Let's begin with the target: the small ribosomal subunit protein bS6, a protein of the bacterial ribosome.

Target sequence: MALRNYEVTYILDPTLGDDAVEGLKEKFSQNVSSAGGEIQDIKSWGKRRLAYELNGRLEGIYVTMRFDSDTGTAAELRRIMGLSDEVMRSMFVRTN

Our binder is a minibinder of 64 residues.

Starting design: DEEAFRELRRRSVVYLLEHEEELRRALAENGGSFRFEADIDGRRVSLYIRDEDGFLKVKLYRLD

Backbone model:
Amino acid sequence: MALRNYEVTYILDPTLGDDAVEGLKEKFSQNVSSAGGEIQDIKSWGKRRLAYELNGRLEGIYVTMRFDSDTGTAAELRRIMGLSDEVMRSMFVRTN
Amino acid sequence: DEEAFRELRRRSVVYLLEHEEELRRALAENGGSFRFEADIDGRRVSLYIRDEDGFLKVKLYRLD
Repeated sequence: MALRNYEVTYILDPTLGDDAVEGLKEKFSQNVSSAGGEIQDIKSWGKRRLAYELNGRLEGIYVTMRFDSDTGTAAELRRIMGLSDEVMRSMFVRTN
Repeated sequence: DEEAFRELRRRSVVYLLEHEEELRRALAENGGSFRFEADIDGRRVSLYIRDEDGFLKVKLYRLD
């Protein structure tokens, strides 16, 4: 089964400490890798000012993860992120 | 260079995320896909956007 190329950018609650941020990045990457996907890279943008308020915040911690997976794995990750209180927003992109 | 292109794509997606309401409106008004030009990180680009079941298919073209 061919893997598709995905990229997710997600915005985390800015009050999270560094250890919590790293734990979430590891959790999300493991959701992909344990399902047979491959992590290509993870880019941390750091804390950024939001164009408008999200969940009562004016800042967010931005992370972009590139990965290859089947469609089901990407959909499950999206579901998991949607249930995570720490994730304020996410955008999933297919690049192929 | 491949890393430079990936960086431009990452910055383009951040732009889309920060303008998500406008993006969603444009998708609805244009039948689920549209193309536009923008200046991203000092580079002129064309973006083709299509919604595919909650995932965005994004094609990025540098216009120089």

Everything I show here, structures and binding effects alike, is computed from models, and none of it has been tested at the bench.

Here is how the starting design sits. Its first helix lies across the target's strands, with Leu16, Leu17, Leu23 and Glu20 gathered around the target's Met91. Further along the helix, Arg10, Arg11 and Val14 rest against Trp45. The binder's third strand pairs, backbone to backbone, with Phe92 and Arg94 of the target, and Phe55 fits among Tyr6, Ala74, Ala75, Arg78 and Phe92.

The target's surface is rich in arginine. Glu18, Glu20 and Glu52 of the binder form salt bridges with Arg48, Arg89 and Arg94, while several binder arginines sit near Arg66, like charge facing like. We change residues, compare each design with the current lead, and carry changes forward only when the prediction improves.

## Design 1: positions 21 and 57

We make p.Glu21Asp and p.Lys57Val. Glu21, on the helix, has no steady contact with the target. Lys57, on strand three, sits near Arg94, positive beside positive. When introduced into this binder, the pair is predicted to have essentially no effect on binding, so the current lead stays. Val57 now rests against Arg94, and Asp21 still touches nothing steadily. Removing a like charge could have helped, but the contacts don't explain why it makes no difference here.

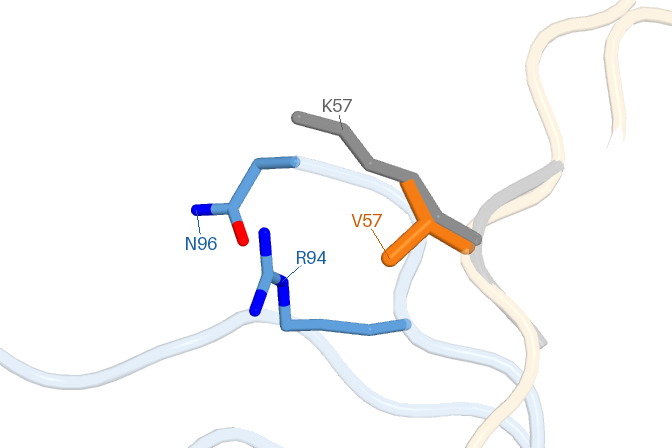
p.Lys57Val near the target's Arg94 and Asn96, with the old side chain in gray, the new one in orange and the target's residues in blue. Throughout, dashed lines are the polar contacts of just the one model drawn; only those that persist from model to model count as bonds in the text.

## Design 2: position 56

Now a single change, p.Leu56Phe. Leu56 lies against Met91, and its backbone pairs with Phe92 and Arg94. The change was evaluated for its effect on binding, and the predicted call is neutral; the lead is unchanged. Phe56 keeps both the Met91 contact and the backbone pairing. The likely reason is that one hydrophobic side chain replaces another.

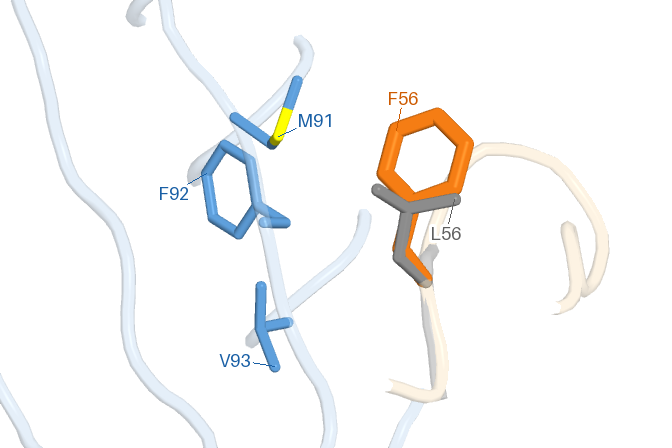
p.Leu56Phe beside the target's Met91, Phe92 and Val93.

## Design 3: positions 7 and 11

Two helix changes, p.Glu7Leu and p.Arg11Gln. Glu7 only grazes the target's Lys43, and Arg11 lies against Trp45. Together they are predicted to leave the binder's hold on the target looser than in the current lead, which we keep. Gln11 stays on Trp45, and Leu7 brushes the same residue. Elsewhere, Glu18 loses its salt bridge with Arg48. One possible reason is the loss of negative charge near Lys43, though we can't separate the two changes.

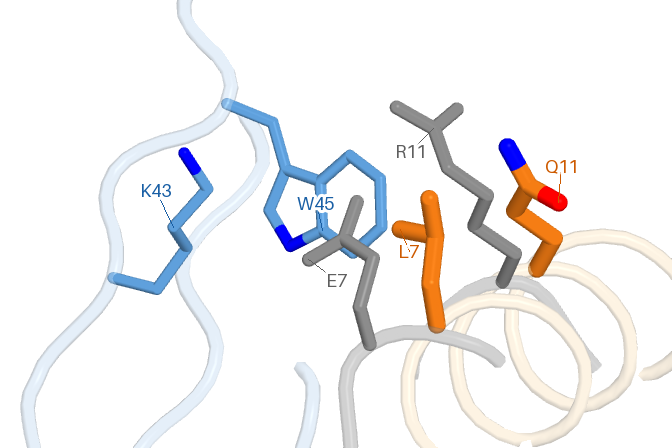
p.Arg11Gln and p.Glu7Leu near the target's Lys43 and Trp45.

## Design 4: position 53

Next, p.Asp53Gln, in the loop before strand three. Asp53 reaches Arg78 through a hydrogen bond from its own backbone. The p.Asp53Gln variant looks, by prediction, like neither a better nor a worse binder than the current lead, so nothing carries forward. Gln53 makes the same backbone hydrogen bond. That probably explains the result: the contact doesn't depend on the side chain.

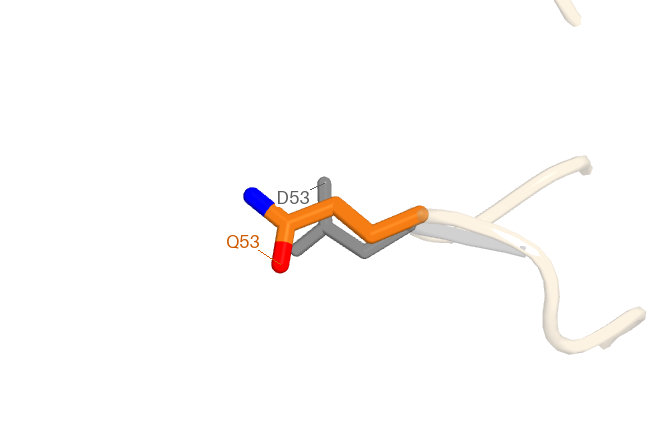
p.Asp53Gln in its loop, where no target residue is close enough to be drawn.

## Design 5: positions 18, 20 and 53

Three changes: p.Glu18Lys, p.Glu20Ser and p.Asp53Phe. Glu18 forms a salt bridge with Arg48 and a hydrogen bond with Tyr62. Glu20 pairs with Arg89 and rests against Met91. Asp53 has the backbone bond we just saw. When introduced into this binder, the trio is predicted to impair binding severely, and the lead stands. Lys18 and Ser20 make only glancing contacts, while Phe53 keeps the backbone bond. The likely reason is charge: two acids leave an arginine-rich surface, and a positive lysine arrives. The split among the three remains unknown.

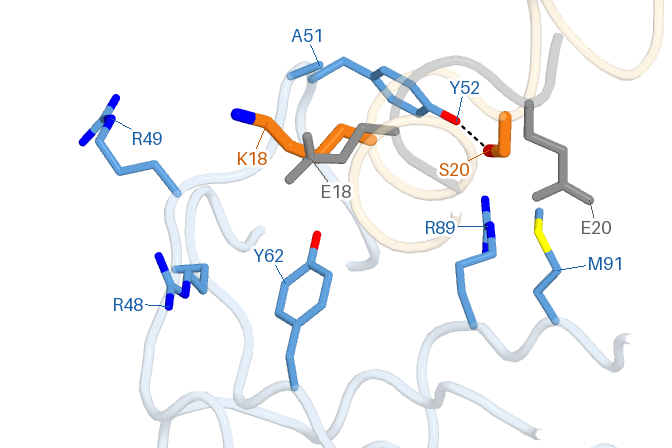
p.Glu18Lys and p.Glu20Ser among the target's Arg48, Arg49, Ala51, Tyr52, Tyr62, Arg89 and Met91.

## Design 6: positions 7 and 16

Here we combine p.Glu7Gln with p.Leu16Tyr. Glu7 skims Lys43, and Leu16 sits on Met91. The pair was evaluated for its effect on binding, and the predicted call is strongly unfavorable; we return to the lead. Tyr16 still meets Met91, but Gln7 has no steady contact. Nearby, Leu17 leaves Arg89 and Glu18 loses its hydrogen bond with Tyr62. The bulkier tyrosine may disturb its neighbors, and the charge at position 7 is gone too. We can't tell which matters more.

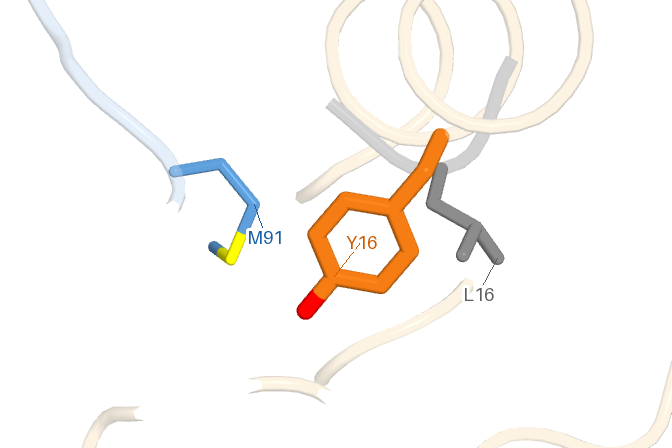
p.Leu16Tyr against the target's Met91.

## Design 7: positions 18, 20 and 56

We try p.Glu18Asp, p.Glu20Gln and p.Leu56Pro. The two glutamates hold Arg48 and Arg89 by salt bridges, and Leu56 covers Met91 while pairing with Phe92 and Arg94. The trio is predicted to leave the binder's hold as it was, and the lead doesn't move. Asp18 loses the Arg48 salt bridge but keeps the hydrogen bond to Tyr62. Gln20 hydrogen-bonds to Arg89 and to the backbone of Ser90. Pro56 shifts to Val93 and pairs only with Arg94. Perhaps Gln20's new hydrogen bonds offset the losses.

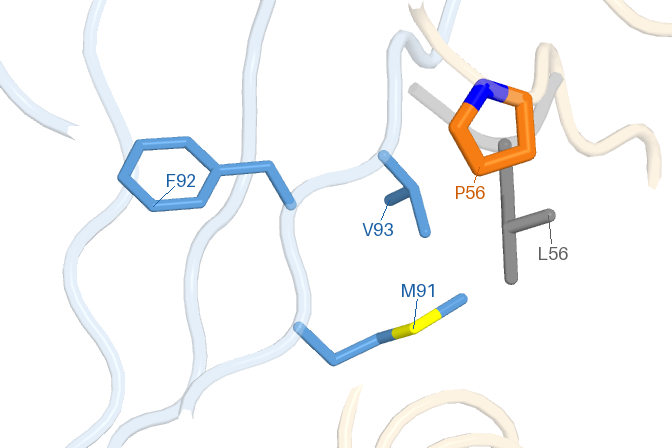
p.Leu56Pro beside the target's Met91, Phe92 and Val93.

## Design 8: positions 56 and 57

On strand three, p.Leu56Ala and p.Lys57His. Leu56 supplies the Met91 contact and the strand pairing; Lys57 sits near Arg94. This double variant looks, in the predictions, like a far worse binder than the current lead, which remains in place. Ala56 keeps the backbone pairing but loses Met91, and His57 merely brushes Arg94. Alanine's small side chain offers little hydrophobic surface, a likely part of the cost, though His57 may share it.

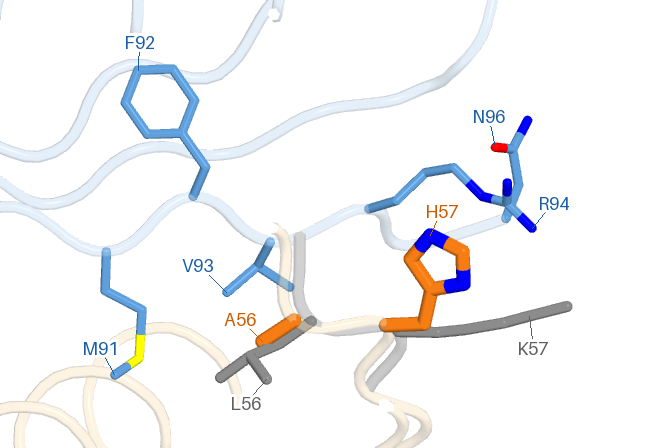
p.Leu56Ala and p.Lys57His near the target's Met91, Phe92, Val93, Arg94 and Asn96.

## Design 9: positions 18 and 56

Now p.Glu18Val with p.Leu56Gln. Glu18 bonds to Arg48 and Tyr62, and Leu56 rests on Met91. When introduced into this binder, the pair is predicted to impair binding severely, so neither change is kept. The model can't place this binder reliably, so there are no new contacts to trust. Losing a charge at 18 and putting a polar side chain at 56 are both plausible causes.

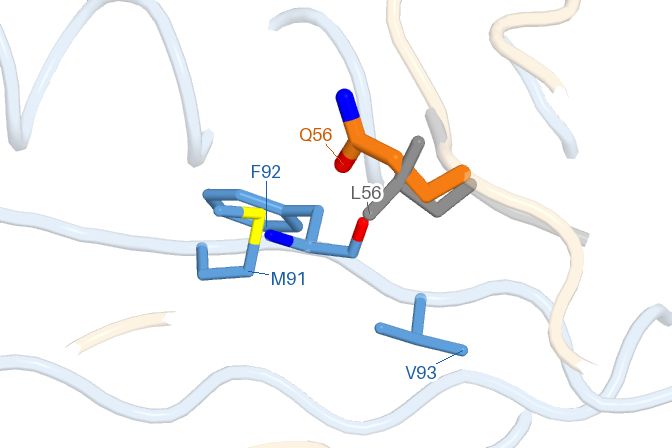
p.Leu56Gln beside the target's Met91, Phe92 and Val93.

## Design 10: position 7

A single change, p.Glu7Asp. Glu7 has just its light touch on Lys43. Evaluated for its effect on binding, the change gets a neutral predicted call, and the lead stays. Asp7 makes no steady contact, but it keeps the negative charge, which may be why little changes.

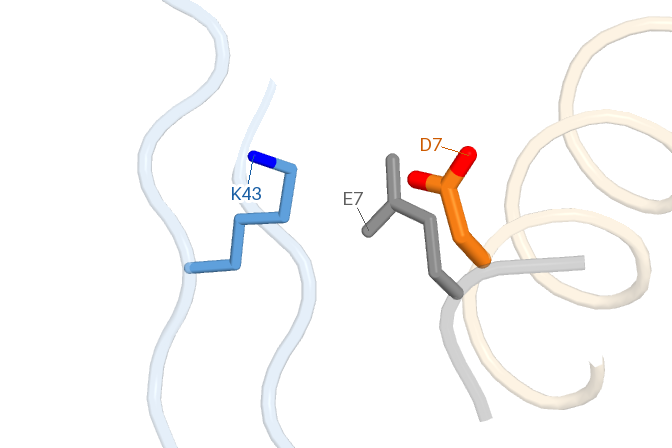
p.Glu7Asp near the target's Lys43.

## Design 11: positions 7 and 52

We pair p.Glu7Tyr with p.Glu52Asp. Glu7 again brushes Lys43, while Glu52, on strand two, holds Arg94 by a salt bridge. Together they are predicted to leave the hold looser than the current lead's, so we don't keep them. Asp52 preserves its salt bridge; Tyr7 has no steady contact. That points toward the lost charge at position 7, without proving it.

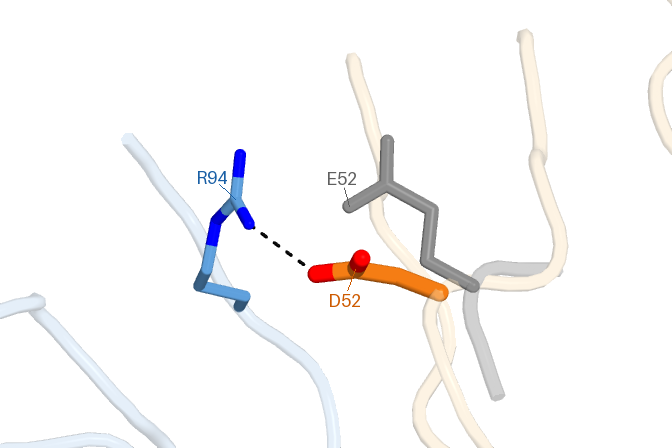
p.Glu52Asp beside the target's Arg94.

## Design 12: positions 6 and 56

Next come p.Arg6Lys and p.Leu56Pro. Arg6 lies against Arg66 despite their like charges, and Leu56 has its Met91 contact and two-residue backbone pairing. This variant looks, by prediction, like a better binder than the current lead, and it becomes the new one. Lys6 stays near Arg66 without resting on it. Pro56 lies on Phe92 and Val93 and pairs only with Arg94. Asp53 swaps its bond to Arg78 for a salt bridge with Arg94, which may help. Neither change has been tested alone.

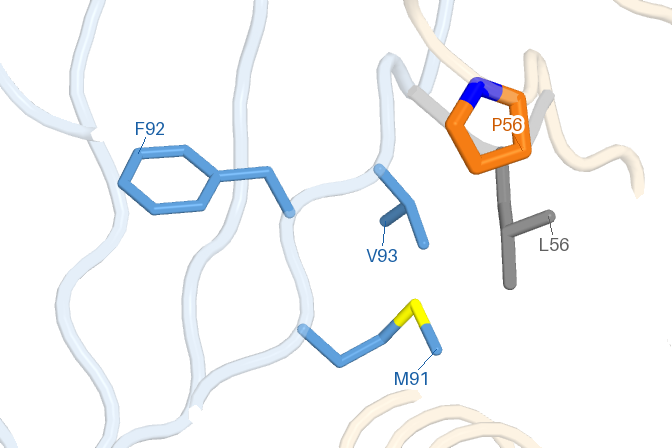
p.Leu56Pro near the target's Met91, Phe92 and Val93.

## Design 13: positions 9, 17 and 21

On the new lead we make p.Arg9Asn, p.Leu17Ala and p.Glu21Asp. Arg9 forms a salt bridge with the target's Glu7 and rests on Thr95. Leu17 covers Thr9, Ile11, Arg89, Ser90 and Met91; Glu21 is free. When introduced into this binder, the trio is predicted to impair binding, so the lead holds. Asn9 barely reaches Glu7, and Ala17 keeps only Thr9 and Met91. The binder's Glu7 and Arg10 do gain salt bridges with Lys43 and Asp41. Losing Arg9's charge is one candidate reason.

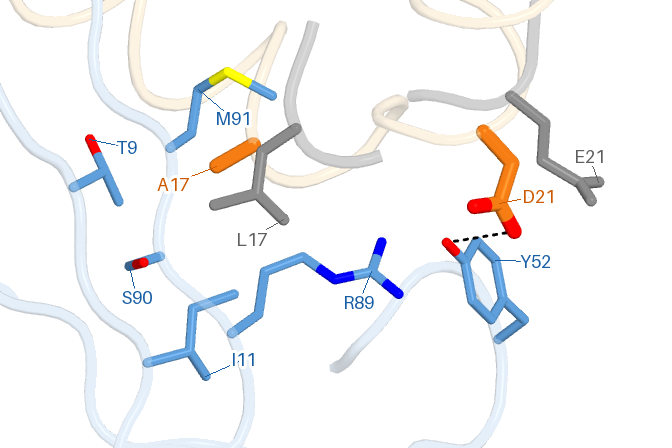
p.Leu17Ala and p.Glu21Asp among the target's Thr9, Ile11, Tyr52, Arg89, Ser90 and Met91.

## Design 14: positions 17 and 21

The same lead takes p.Leu17Ala and p.Glu21Asp, with Arg9 left alone. Leu17 has its broad hydrophobic contact, and Glu21 has none. Evaluated for their effect on binding, the two get a neutral predicted call, and the lead stays. Ala17 keeps Thr9 and Met91 and adds a backbone hydrogen bond to Arg89. The new salt bridges to Lys43 and Asp41 appear again. Set beside the previous design, this suggests that p.Arg9Asn carries a cost in this setting.

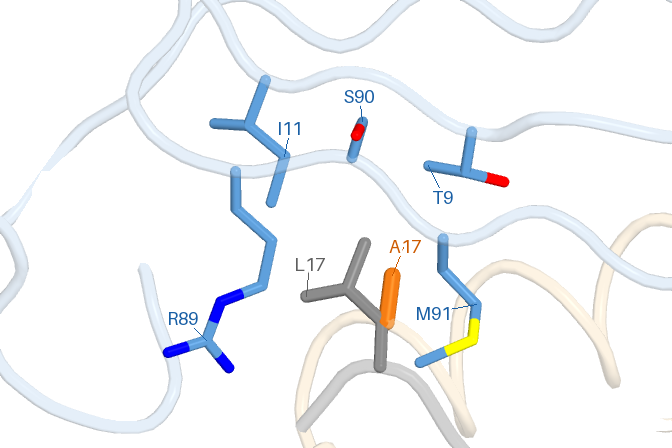
p.Leu17Ala near the target's Thr9, Ile11, Arg89, Ser90 and Met91.

## Design 15: positions 20, 24 and 58

Three changes: p.Glu20Gln, p.Arg24Tyr and p.Val58Leu. Glu20 pairs with Arg89 and touches Met91, Arg24 has no steady contact, and Val58 rests on Val93 while pairing with Arg94's backbone. Together they are predicted to leave the hold tighter, and all three enter the current lead. Gln20 hydrogen-bonds to the backbone of Ser90, Tyr24 grazes Met91, and Leu58 keeps Val58's contacts. Glu21 now takes up a salt bridge with Arg89, perhaps making up for the lost charge at position 20. We can't divide the credit.

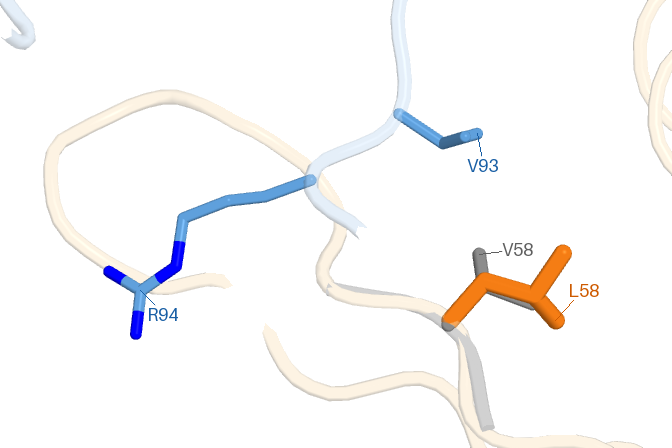
p.Val58Leu beside the target's Val93 and Arg94.

## Design 16: position 17

We return to p.Leu17Ala, this time alone. In the lead, Leu17 again spans Thr9, Ile11, Arg89, Ser90 and Met91. The p.Leu17Ala variant looks, by prediction, like a better binder than the current lead, and takes its place. Ala17 keeps Thr9 and Met91 and gains the backbone bond to Arg89. Glu7 pairs with Lys43, and Arg10 with Asp41. These charge pairs may outweigh the lost hydrophobic contact. Still, they also appear in design 14, without a predicted gain, so they aren't the whole story.

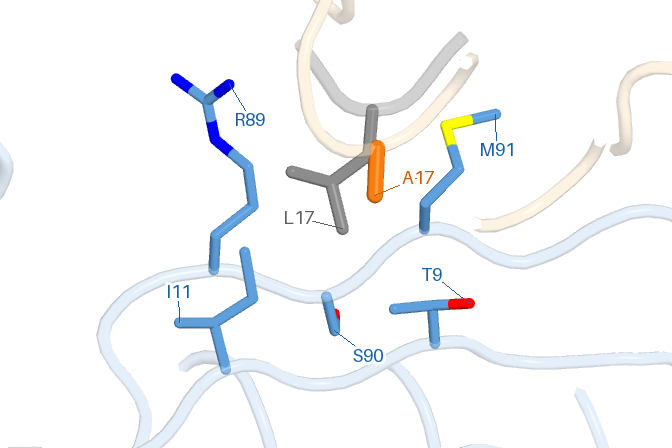
p.Leu17Ala among the target's Thr9, Ile11, Arg89, Ser90 and Met91.

## Design 17: positions 6, 18 and 55

Now p.Lys6Asn, p.Glu18Leu and p.Phe55Tyr. Lys6 sits near Arg66. Glu18 holds Arg48 and Tyr62 and bonds through its backbone to Tyr52. Phe55 nestles among Tyr6, Thr71, Ala74, Ala75, Arg78 and Phe92. When introduced into this binder, the trio is predicted to impair binding severely, and the lead is kept. The model gives no dependable placement, so new contacts can't be read. Losing Glu18's charge is a plausible factor, but the changes aren't separated.

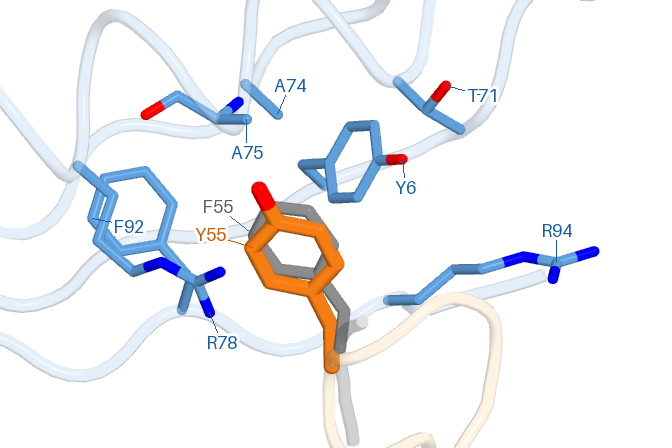
p.Phe55Tyr among the target's Tyr6, Thr71, Ala74, Ala75, Arg78, Phe92 and Arg94.

## Design 18: positions 9, 18 and 34

We make p.Arg9Asn, p.Glu18Asp and p.Phe34Ile. Arg9 pairs with the target's Glu7, Glu18 with Arg48, and Phe34 doesn't touch the target. Evaluated for their effect on binding, the three get a neutral predicted call, and the lead remains. Asn9 only skims Glu7 and Thr95. Asp18 loses Arg48 but keeps its hydrogen bond to Tyr62, and Ile34 touches nothing. The contacts lost here would suggest a cost, so they don't explain the neutral call.

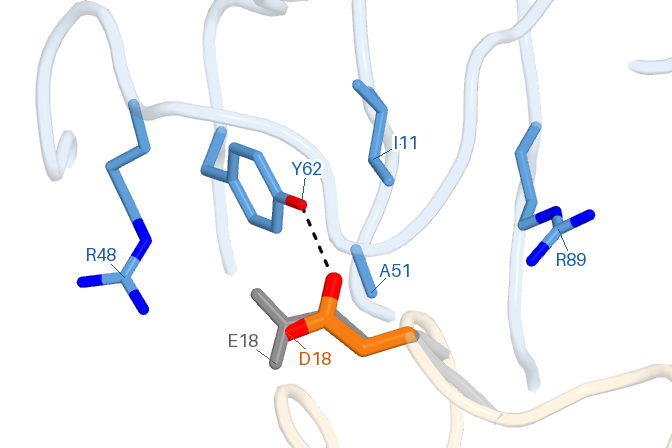
p.Glu18Asp near the target's Ile11, Arg48, Ala51, Tyr62 and Arg89.

## Design 19: positions 7, 10 and 24

Here we have p.Glu7Asn, p.Arg10Ala and p.Tyr24Lys. Glu7 pairs with Lys43. Arg10 pairs with Asp41, hydrogen-bonds to Thr64, and lies along Lys43 and Trp45. Tyr24 rests on Met91. Together they are predicted to leave the hold much looser, and the lead stays. Asn7 still hydrogen-bonds to Lys43, Ala10 keeps only Trp45, and Lys24 has no steady contact. The likely reason is the loss of two salt bridges, with the loss of Tyr24 perhaps adding to it.

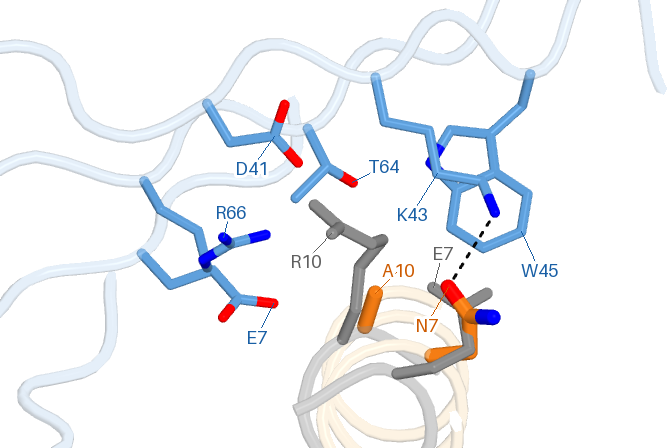
p.Arg10Ala and p.Glu7Asn among the target's Glu7, Asp41, Lys43, Trp45, Thr64 and Arg66.

## What this target wants

The best design overall is the one from design 16. It carries p.Arg6Lys, p.Leu17Ala, p.Glu20Gln, p.Arg24Tyr, p.Leu56Pro and p.Val58Leu, and is predicted to bind far better than the start.

Final design: DEEAFKELRRRSVVYLAEHQEELYRALAENGGSFRFEADIDGRRVSLYIRDEDGFPKLKLYRLD

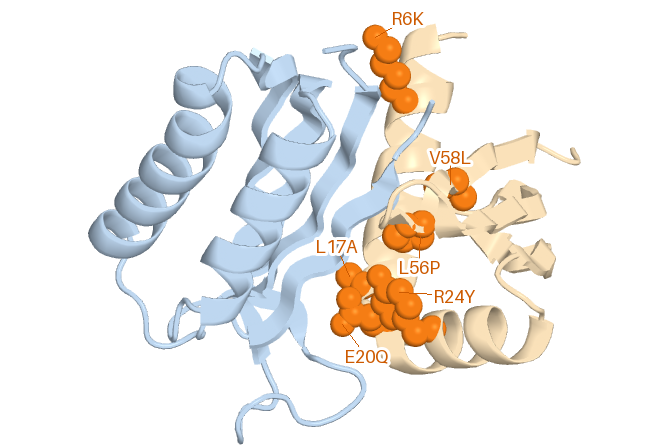
The whole final complex, with the target in pale blue, the binder in pale orange, and the side chains that differ from the start as orange spheres.

So what do the predictions favor? First, acids facing the target's basic residues. Position 7 seems to want a negative charge near Lys43: aspartate is tolerated, while every design with an uncharged residue there fares worse, always alongside another change. Position 18 follows the same pattern. Aspartate appears only in neutral designs; lysine, valine and leucine appear only in far worse ones. At position 20, glutamine is acceptable in the company we tried.

Second, a basic residue at position 10, where arginine meets Asp41 and Trp45. Arg9 is less certain, since its loss seems costly in one setting and not in another.

Third, fitted hydrophobic contact around Met91, Phe92 and Val93. Position 56 accepts leucine, phenylalanine or proline, while alanine and glutamine appear only in far worse designs. Bigger isn't always better: at position 17, alanine alone is predicted to beat leucine in the later lead. Phe55 fills its site well, and the one design that alters it fares far worse, though with two other changes.

What to avoid, then, is stripping acids from the arginine-rich face, adding positive charge there, or putting polar or very small side chains at position 56. Position 53 is more forgiving: its side chain can become glutamine at no predicted cost.